# Side-chain choices for a minibinder against a PAS domain

How does a small helical protein cover a greasy surface that is interrupted by polar and charged groups? Leucines and methionines favor burial, while an aspartate or arginine gives up its water only at a cost. That was the problem posed by this site on a PAS fold-4 domain-containing protein from Rhodobacterales.

The target sequence: MLDSLKTALEDIDEARATGVALDARTAMLMSCSRDCVKLMTPNGSLRYMSRNGRCVMEIDDLNAILGKKWWSLWPDSARGMLTRAVEEASEGHCVNFVAECPTAKGRPACWDVTVIGVPDRTGVITEIMSVSALTEAPARGLTIT

The starting design, a three-helix minibinder of 63 residues: SVLFMAMMRKMYERNVKGRLEKIIEQLKELEEKGEDDGDEELKEEARAWKDLAEDSRDWVYNN

Computed backbone of the complex, before any changes:
């Protein structure tokens, strides 16, 4: 089985095993993304990080990050921005920013981040999704849509 | 929601489309192998995953 197919199927199985109630189509698209896709509670507690995301963040063990606050992975100076982003996403807004965050092994990196609420079948936001793409762009504060 | 689907479309076009199309092609090959080998279980499983992948692609454009 080719690497792309194997990786995608493993992502879907892993996400389901953490207990995240994710629509199958959303899970398929997440598993195919080259970006770091994270799922978290509306309180910011991490529930999943895509396999490709763990690769680019240099995170070896998914269980070491599950349950931690998303902003615990970021410099302390970013906490206010990240908590605001999660708050706005849980209220139905789409948030974008660009900020520096080193990988888990300390390698410098800059990320173009989008944060949005994931609605359940009834339209209620029960999960927050963040999509972080490596970027050369300069840092930029929150854009809230 | 409209914002959620807009973000999913952006993610799809940015860096999902190529990988998803490759996966669909791989699944077509597995389905064909199952047919050629008389392996009904492989054929039907590959088809089911292929149908989900194609549905996911169509969903992002239809919503």
């Amino acid at each position: 089985m080719l690497d792309s197919l194997k990786t995608a199927l493993e992502d879907i199985d892993e996400a389901r095993a953490t207990g995240v109630a994710l629509d199958a189509r959303t899970a398929m698209l997440m598993s195919c993304s080259r970006d770091c896709v994270k799922l978290m509670t509306p309180n910011g507690s991490l529930r999943y990080m895509s396999r490709n995301g763990r690769c680019v963040m240099e995170i070896d063990d998914l269980n070491a990050i599950l349950g931690k606050k998303w902003w615990s992975l970021w410099p302390d100076s970013a906490r206010g921005m990240l908590t605001r982003a999660v708050e706005e996403a849980s209220e139905g807004h789409c948030v974008n920013f660009v900020a520096e965050c080193p990988t888990a092994k300390g390698r410098p990196a800059c990320w173009d981040v989008t944060v949005i609420g994931v609605p359940d079948r009834t339209g209620v936001i029960t999960e927050i999704m963040s999509v972080s793409a490596l970027t050369e762009a300069p840092a930029r504060g929150l854009t809230i849509t | 929601s409209v914002l959620f689907m807009a973000m999913m479309r952006k993610m799809y076009e940015r860096n999902v489309k190529g990988r998803l199309e490759k996966i669909i092609e791989q699944l077509k090959e597995l389905e064909e192998k199952g047919e050629d080998d008389g392996d009904e279980e492989l054929k039907e499983e590959a088809r089911a995953w292929k149908d989900l992948a194609e549905d996911s692609r169509d969903w992002v454009y239809n919503n």

All structures and changes in binding came from computation, not measurement. Each trial edited the best design so far, which I'll call the template, and was compared with it.

1. We began with L to W at position 3 and W to Y at position 59. Binder L3 only grazed the target around C94, while W59 lay against target R25 and L29. In our computational screen, the pair was predicted to weaken binding. W3 rested on target C94 and T145, and Y59 kept R25 but lost L29. The smaller ring may have been responsible, though the edits were not separated.

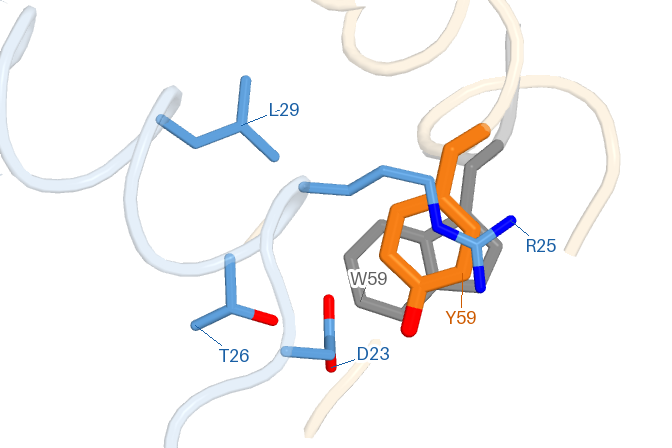
W to Y at position 59, with the old side chain in gray, the new one in orange and target D23, R25, T26 and L29 in blue. These views use one predicted model apiece and draw its polar contacts as dashes; the text goes by what most predictions agree on, which may be fewer bonds.

2. Next came N to L at position 15, in a binder loop. The asparagine hydrogen-bonded to target S33, D35 and the backbone of R34. Following this edit, the binder was expected to bind far less tightly. The variant could not be placed reliably on the target. Leucine's side chain cannot form hydrogen bonds, so it probably left this polar patch unsatisfied.

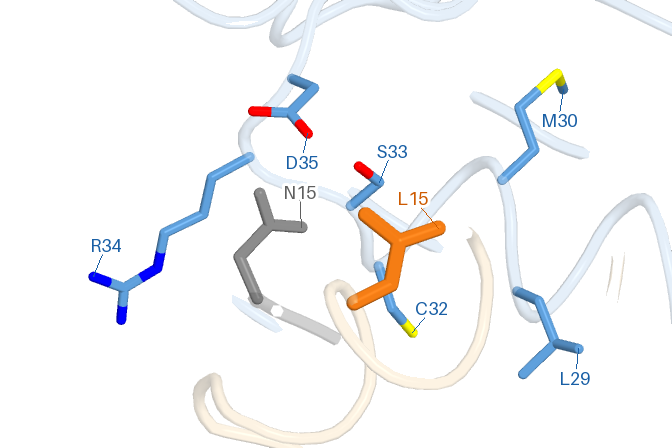
N to L at position 15, overlaid on the earlier design's pose, with target S33, R34 and D35.

3. This trial changed E to T at position 29, in the binder's second helix, where the glutamate had no lasting contact with the target. The variant performed better than the template in the predictions, and the edit was carried forward. Threonine made no lasting contact either, but binder Q26 now touched target M1 and hydrogen-bonded to its backbone. The benefit was presumably indirect.

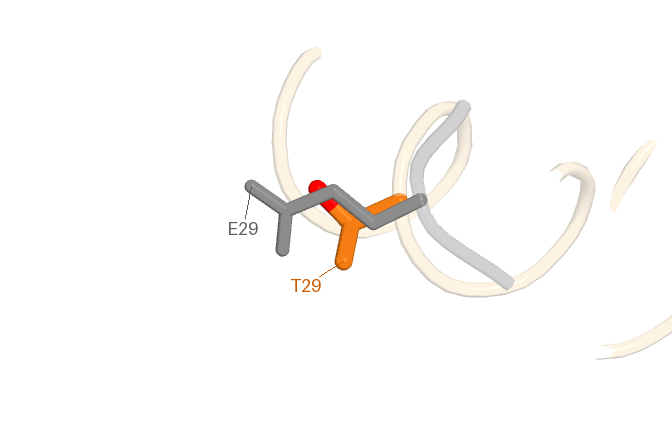
E to T at position 29, with no target residue near enough to draw.

4. Here R to M at position 19 accompanied Q to E at position 26. Binder R19 touched target C32, and Q26 hydrogen-bonded to the backbone of target M1 and L5. Predicted engagement of the target waned. M19 met target S4 and C32, while E26 bonded to S4 and touched L5 but left M1. Binder N15 also lost its bond to target S33. Either edit might have disturbed the fit.

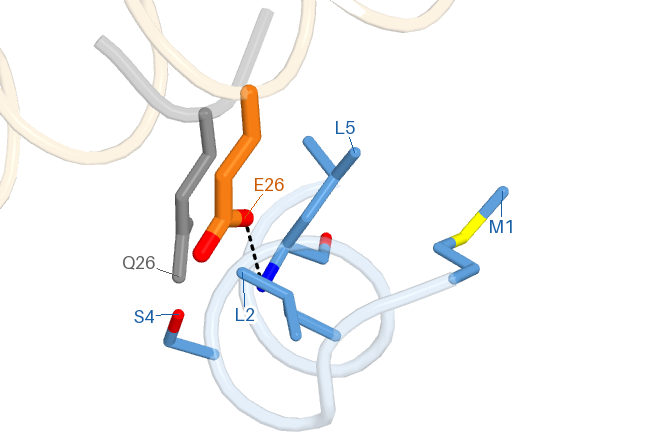
Q to E at position 26, with target M1, L2, S4 and L5.

5. The next pair was V to H at position 16 and R to S at position 19. Both old residues touched target C32, and the valine also met S33. This binder was a far weaker predicted hit than the template. S19 hydrogen-bonded to the backbone of target C32, but H16 only brushed C32 and S33. Histidine may have suited valine's snug site poorly, though removing the arginine could also have mattered.

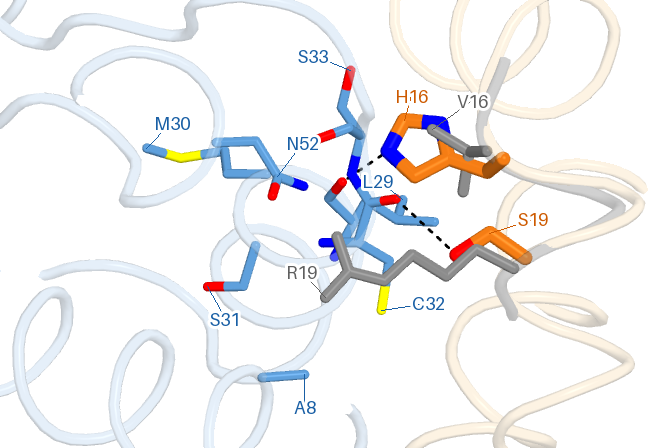
V to H at position 16 and R to S at position 19, with target L29, C32, S33 and N52.

6. Then came W to H at position 59, replacing the ring that covered target R25 and L29. The computed strength of binding shrank sharply. H59 touched and hydrogen-bonded to R25, and binder D55 gained a salt bridge to that arginine, but the contact with L29 was gone. Added polar contacts apparently could not replace tryptophan's broad hydrophobic face.

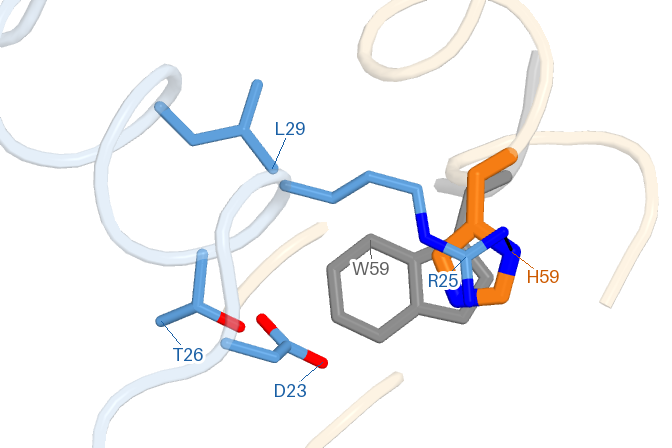
W to H at position 59, with target R25, T26 and L29.

7. The edit Q to V at position 26 replaced the side chain that lay against target M1 and L5 and bonded to their backbone. In our screen, it was predicted to weaken binding. Valine touched only M1, and binder N15 lost its hydrogen bond to target S33. A short side chain, branched next to the backbone, may have fitted this helical position less well.

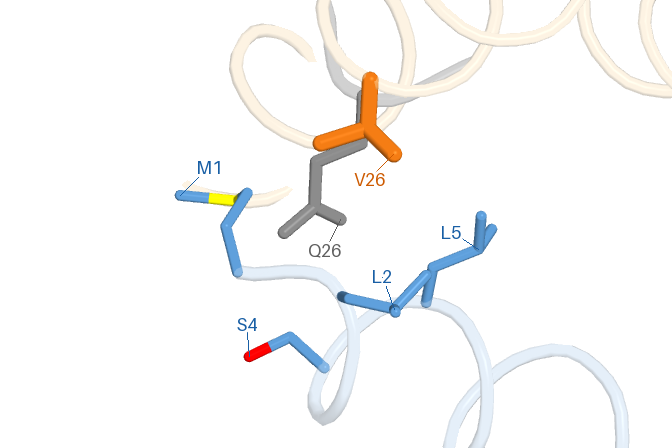
Q to V at position 26, with target M1, L2, S4 and L5.

8. This trial combined N to S at position 15 with I to V at position 23. Binder N15 hydrogen-bonded to target S33 and D35, and I23 touched target L5. Following these edits, the binder was expected to bind more tightly, and both entered the template. Serine kept those bonds and added contact with target R34, including a backbone-to-backbone hydrogen bond. V23 met target S4 and L5, while binder R14 and D55 gained salt bridges to target D35 and R25, respectively. Smaller side chains may have allowed closer seating, but neither edit could be credited alone.

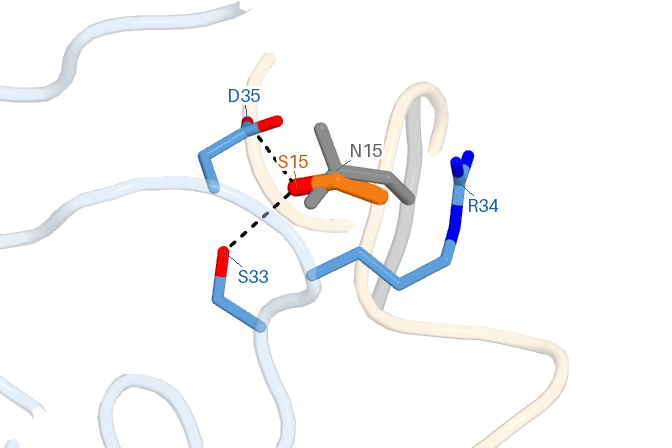
N to S at position 15, with target S33, R34 and D35.

9. Next was S to H at position 15, where serine engaged target S33, R34 and D35. Against the target, the modelled variant performed far worse than the template. Histidine bonded to target D35 and T114 and touched V131, abandoning S33 and R34, and binder R14 lost its salt bridge. The ring was probably too bulky to sit where serine had.

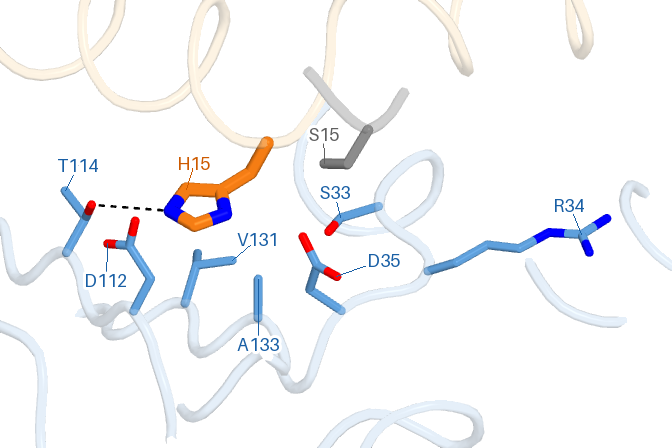
S to H at position 15, with target S33, R34, D35, T114 and V131.

10. Here M to Y at position 11 came with L to V at position 20. Binder M11 rested on target L29 and V131, and L20 on target M28 and C32. Computed engagement fell steeply. Y11 kept only V131, V20 kept only C32, and binder S15 lost its bond to target S33. Each edit gave up hydrophobic contact, so both plausibly contributed.

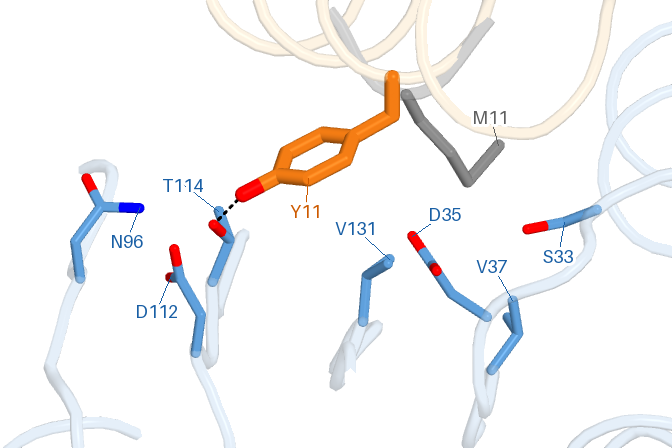
M to Y at position 11, with target S33, D35, T114 and V131.

11. The edits were S to D at position 15 and W to Y at position 49. Serine bonded to target S33, R34 and D35, while tryptophan covered target L9, I12 and M28. This binder was a comparable predicted hit, and the template stayed. D15 bonded to S33 and the R34 backbone but sat near the like charge of D35. Y49 lost M28 and gained a hydrogen bond to target D13. Gains and losses may have cancelled.

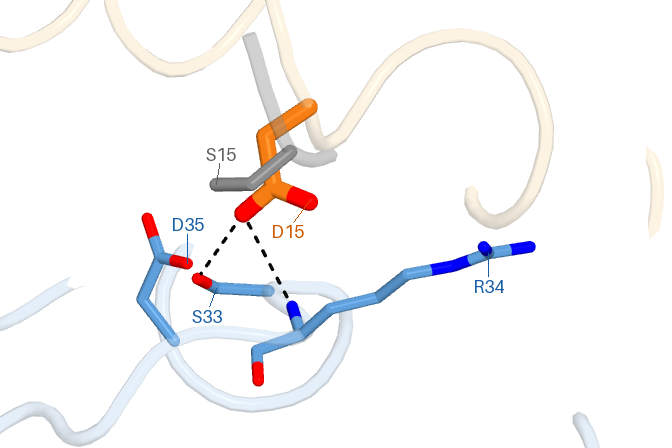
S to D at position 15, with target S33, R34 and D35.

12. Then came Y to N at position 12, in the first helix, where tyrosine only skimmed target L29. Predicted binding strength shrank greatly. Asparagine found no stable partner on the target. Binder M11 lost target L29, R14 its salt bridge to target D35, and S15 its bond to target S33. Tyrosine's own slight contact did not explain this, so perhaps it braced its neighbors.

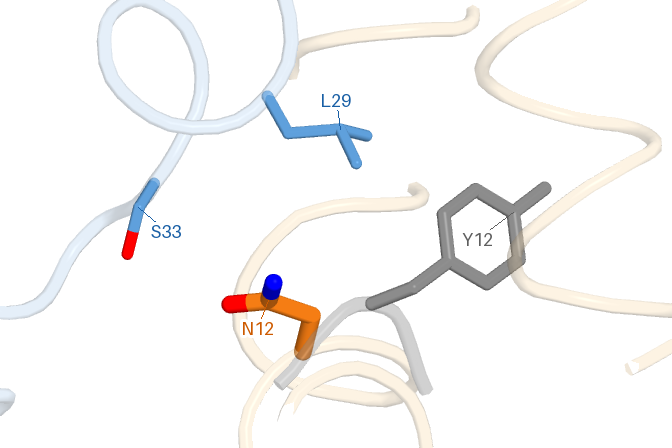
Y to N at position 12, with target L29 and S33.

13. This trial paired Y to M at position 12 with Q to V at position 26. Tyrosine grazed target L29, and glutamine met target M1, L2 and L5. Our screen predicted much weaker binding. M12 settled onto L29, but binder M8 and M11 lost that leucine, and V26 held no steady contact. Valine had already fared worse alone, and the rearranged packing of the first helix may have added to the cost.

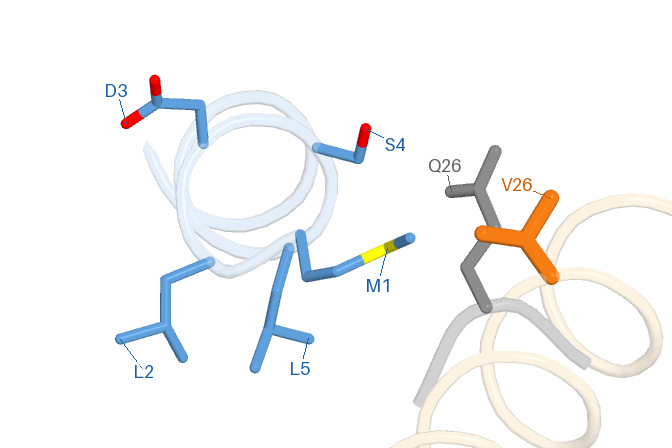
Q to V at position 26, with target M1 through L5.

14. Next, Q to L at position 26 replaced the same glutamine, with its hydrogen bonds to the backbone of target M1 and L5. Following this edit, the binder was expected to bind about as tightly as the template, which was retained. Leucine touched only M1. Those bonds therefore seemed dispensable, and leucine's greater reach and preference for helices might explain why it fared differently from valine.

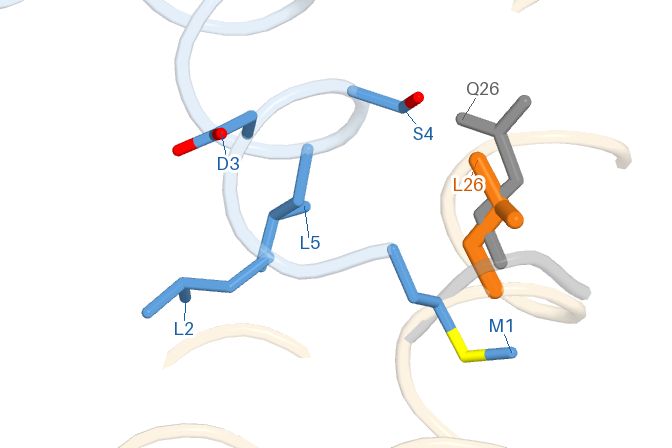
Q to L at position 26, with target M1 through L5.

15. The edit E to F at position 45 changed a third-helix residue that had no persistent target contact. The variant performed better than the template in the predictions and replaced it. Phenylalanine lay against target L9, which binder W49 also touched. Elsewhere, binder K22 reached target S4, and V23 reached target C32. The ring probably extended the buried hydrophobic surface.

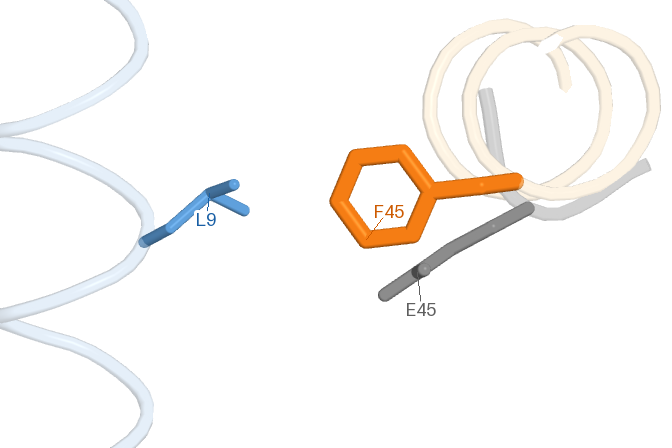
E to F at position 45, with target L9.

16. Here W to R at position 59 replaced the tryptophan spanning target R25 and L29. Computed binding strength dropped sharply. Arginine touched only R25, bringing positive charges together, and binder F4 lost target V118 and P119. Repulsion may have contributed, but the common thread with tyrosine and histidine at this position was the loss of L29.

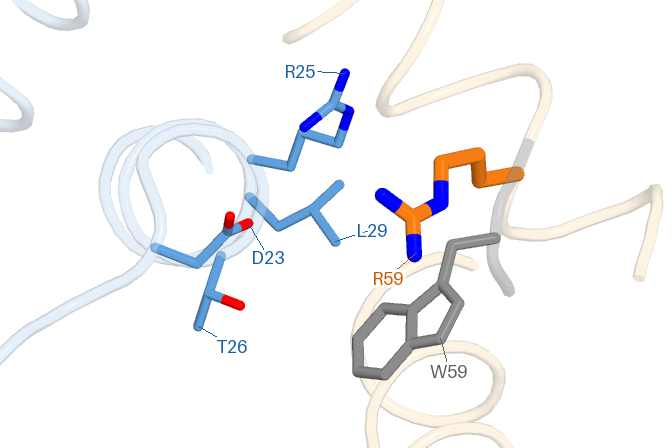
W to R at position 59, with target R25, T26 and L29.

17. This trial changed M to L at position 7, where methionine lay across target strand residues I116, M129 and V131. The binder was predicted to be a comparable hit, and the template stayed. Leucine met target T114 and I116, while binder F4 and M8 picked up M129. These hydrophobic neighbors seemed able to share out the surface differently at little cost.

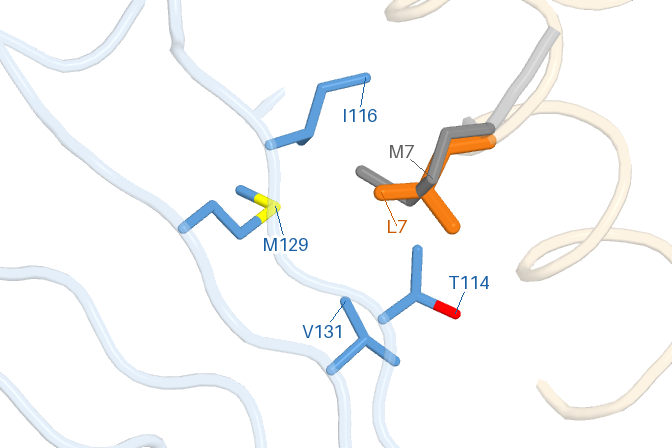
M to L at position 7, with target T114, I116, M129 and V131.

The best design overall came from trial 15 and ranked far above the start in predicted binding. It carried N to S at position 15, I to V at position 23, E to T at position 29 and E to F at position 45.

Its sequence: SVLFMAMMRKMYERSVKGRLEKVIEQLKTLEEKGEDDGDEELKEFARAWKDLAEDSRDWVYNN

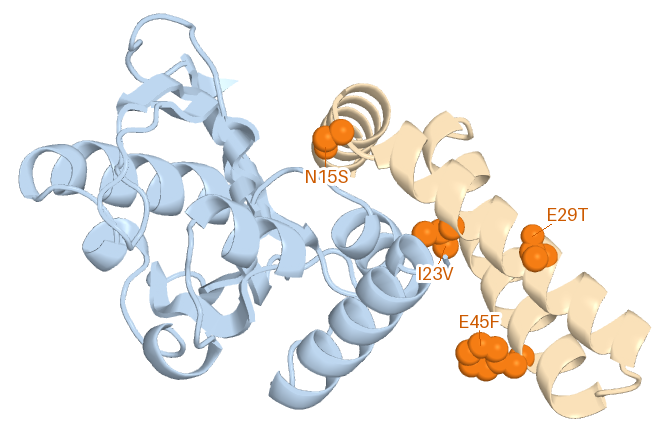
The whole final complex, with the target in pale blue, the binder in pale orange and side chains that differ from the start as orange spheres.

So what did this target want? The predictions favored broad hydrophobic cover. Binder F4, M7, M8 and M11 spanned the target's strands and L29, with leucine tolerated at position 7. Binder V16, L20, V23 and L27 covered target C32, M28 and L5, while aromatic F45 and W49 met target L9. Position 59 favored tryptophan, which reached both target R25 and L29, with binder D55 pairing with that arginine.

At the target's polar loop, S33 to D35, the predictions favored a small hydrogen-bonding side chain at binder position 15. They also favored glutamine or leucine at position 26, tyrosine at 12 and threonine at 29, although the last two made little or no direct contact. They argued against leucine or histidine at 15, valine at 26, asparagine at 12, and smaller rings or a positive charge at 59. More tentatively, because those edits came in pairs, they discouraged disturbing the packing at positions 11, 16, 19 and 20.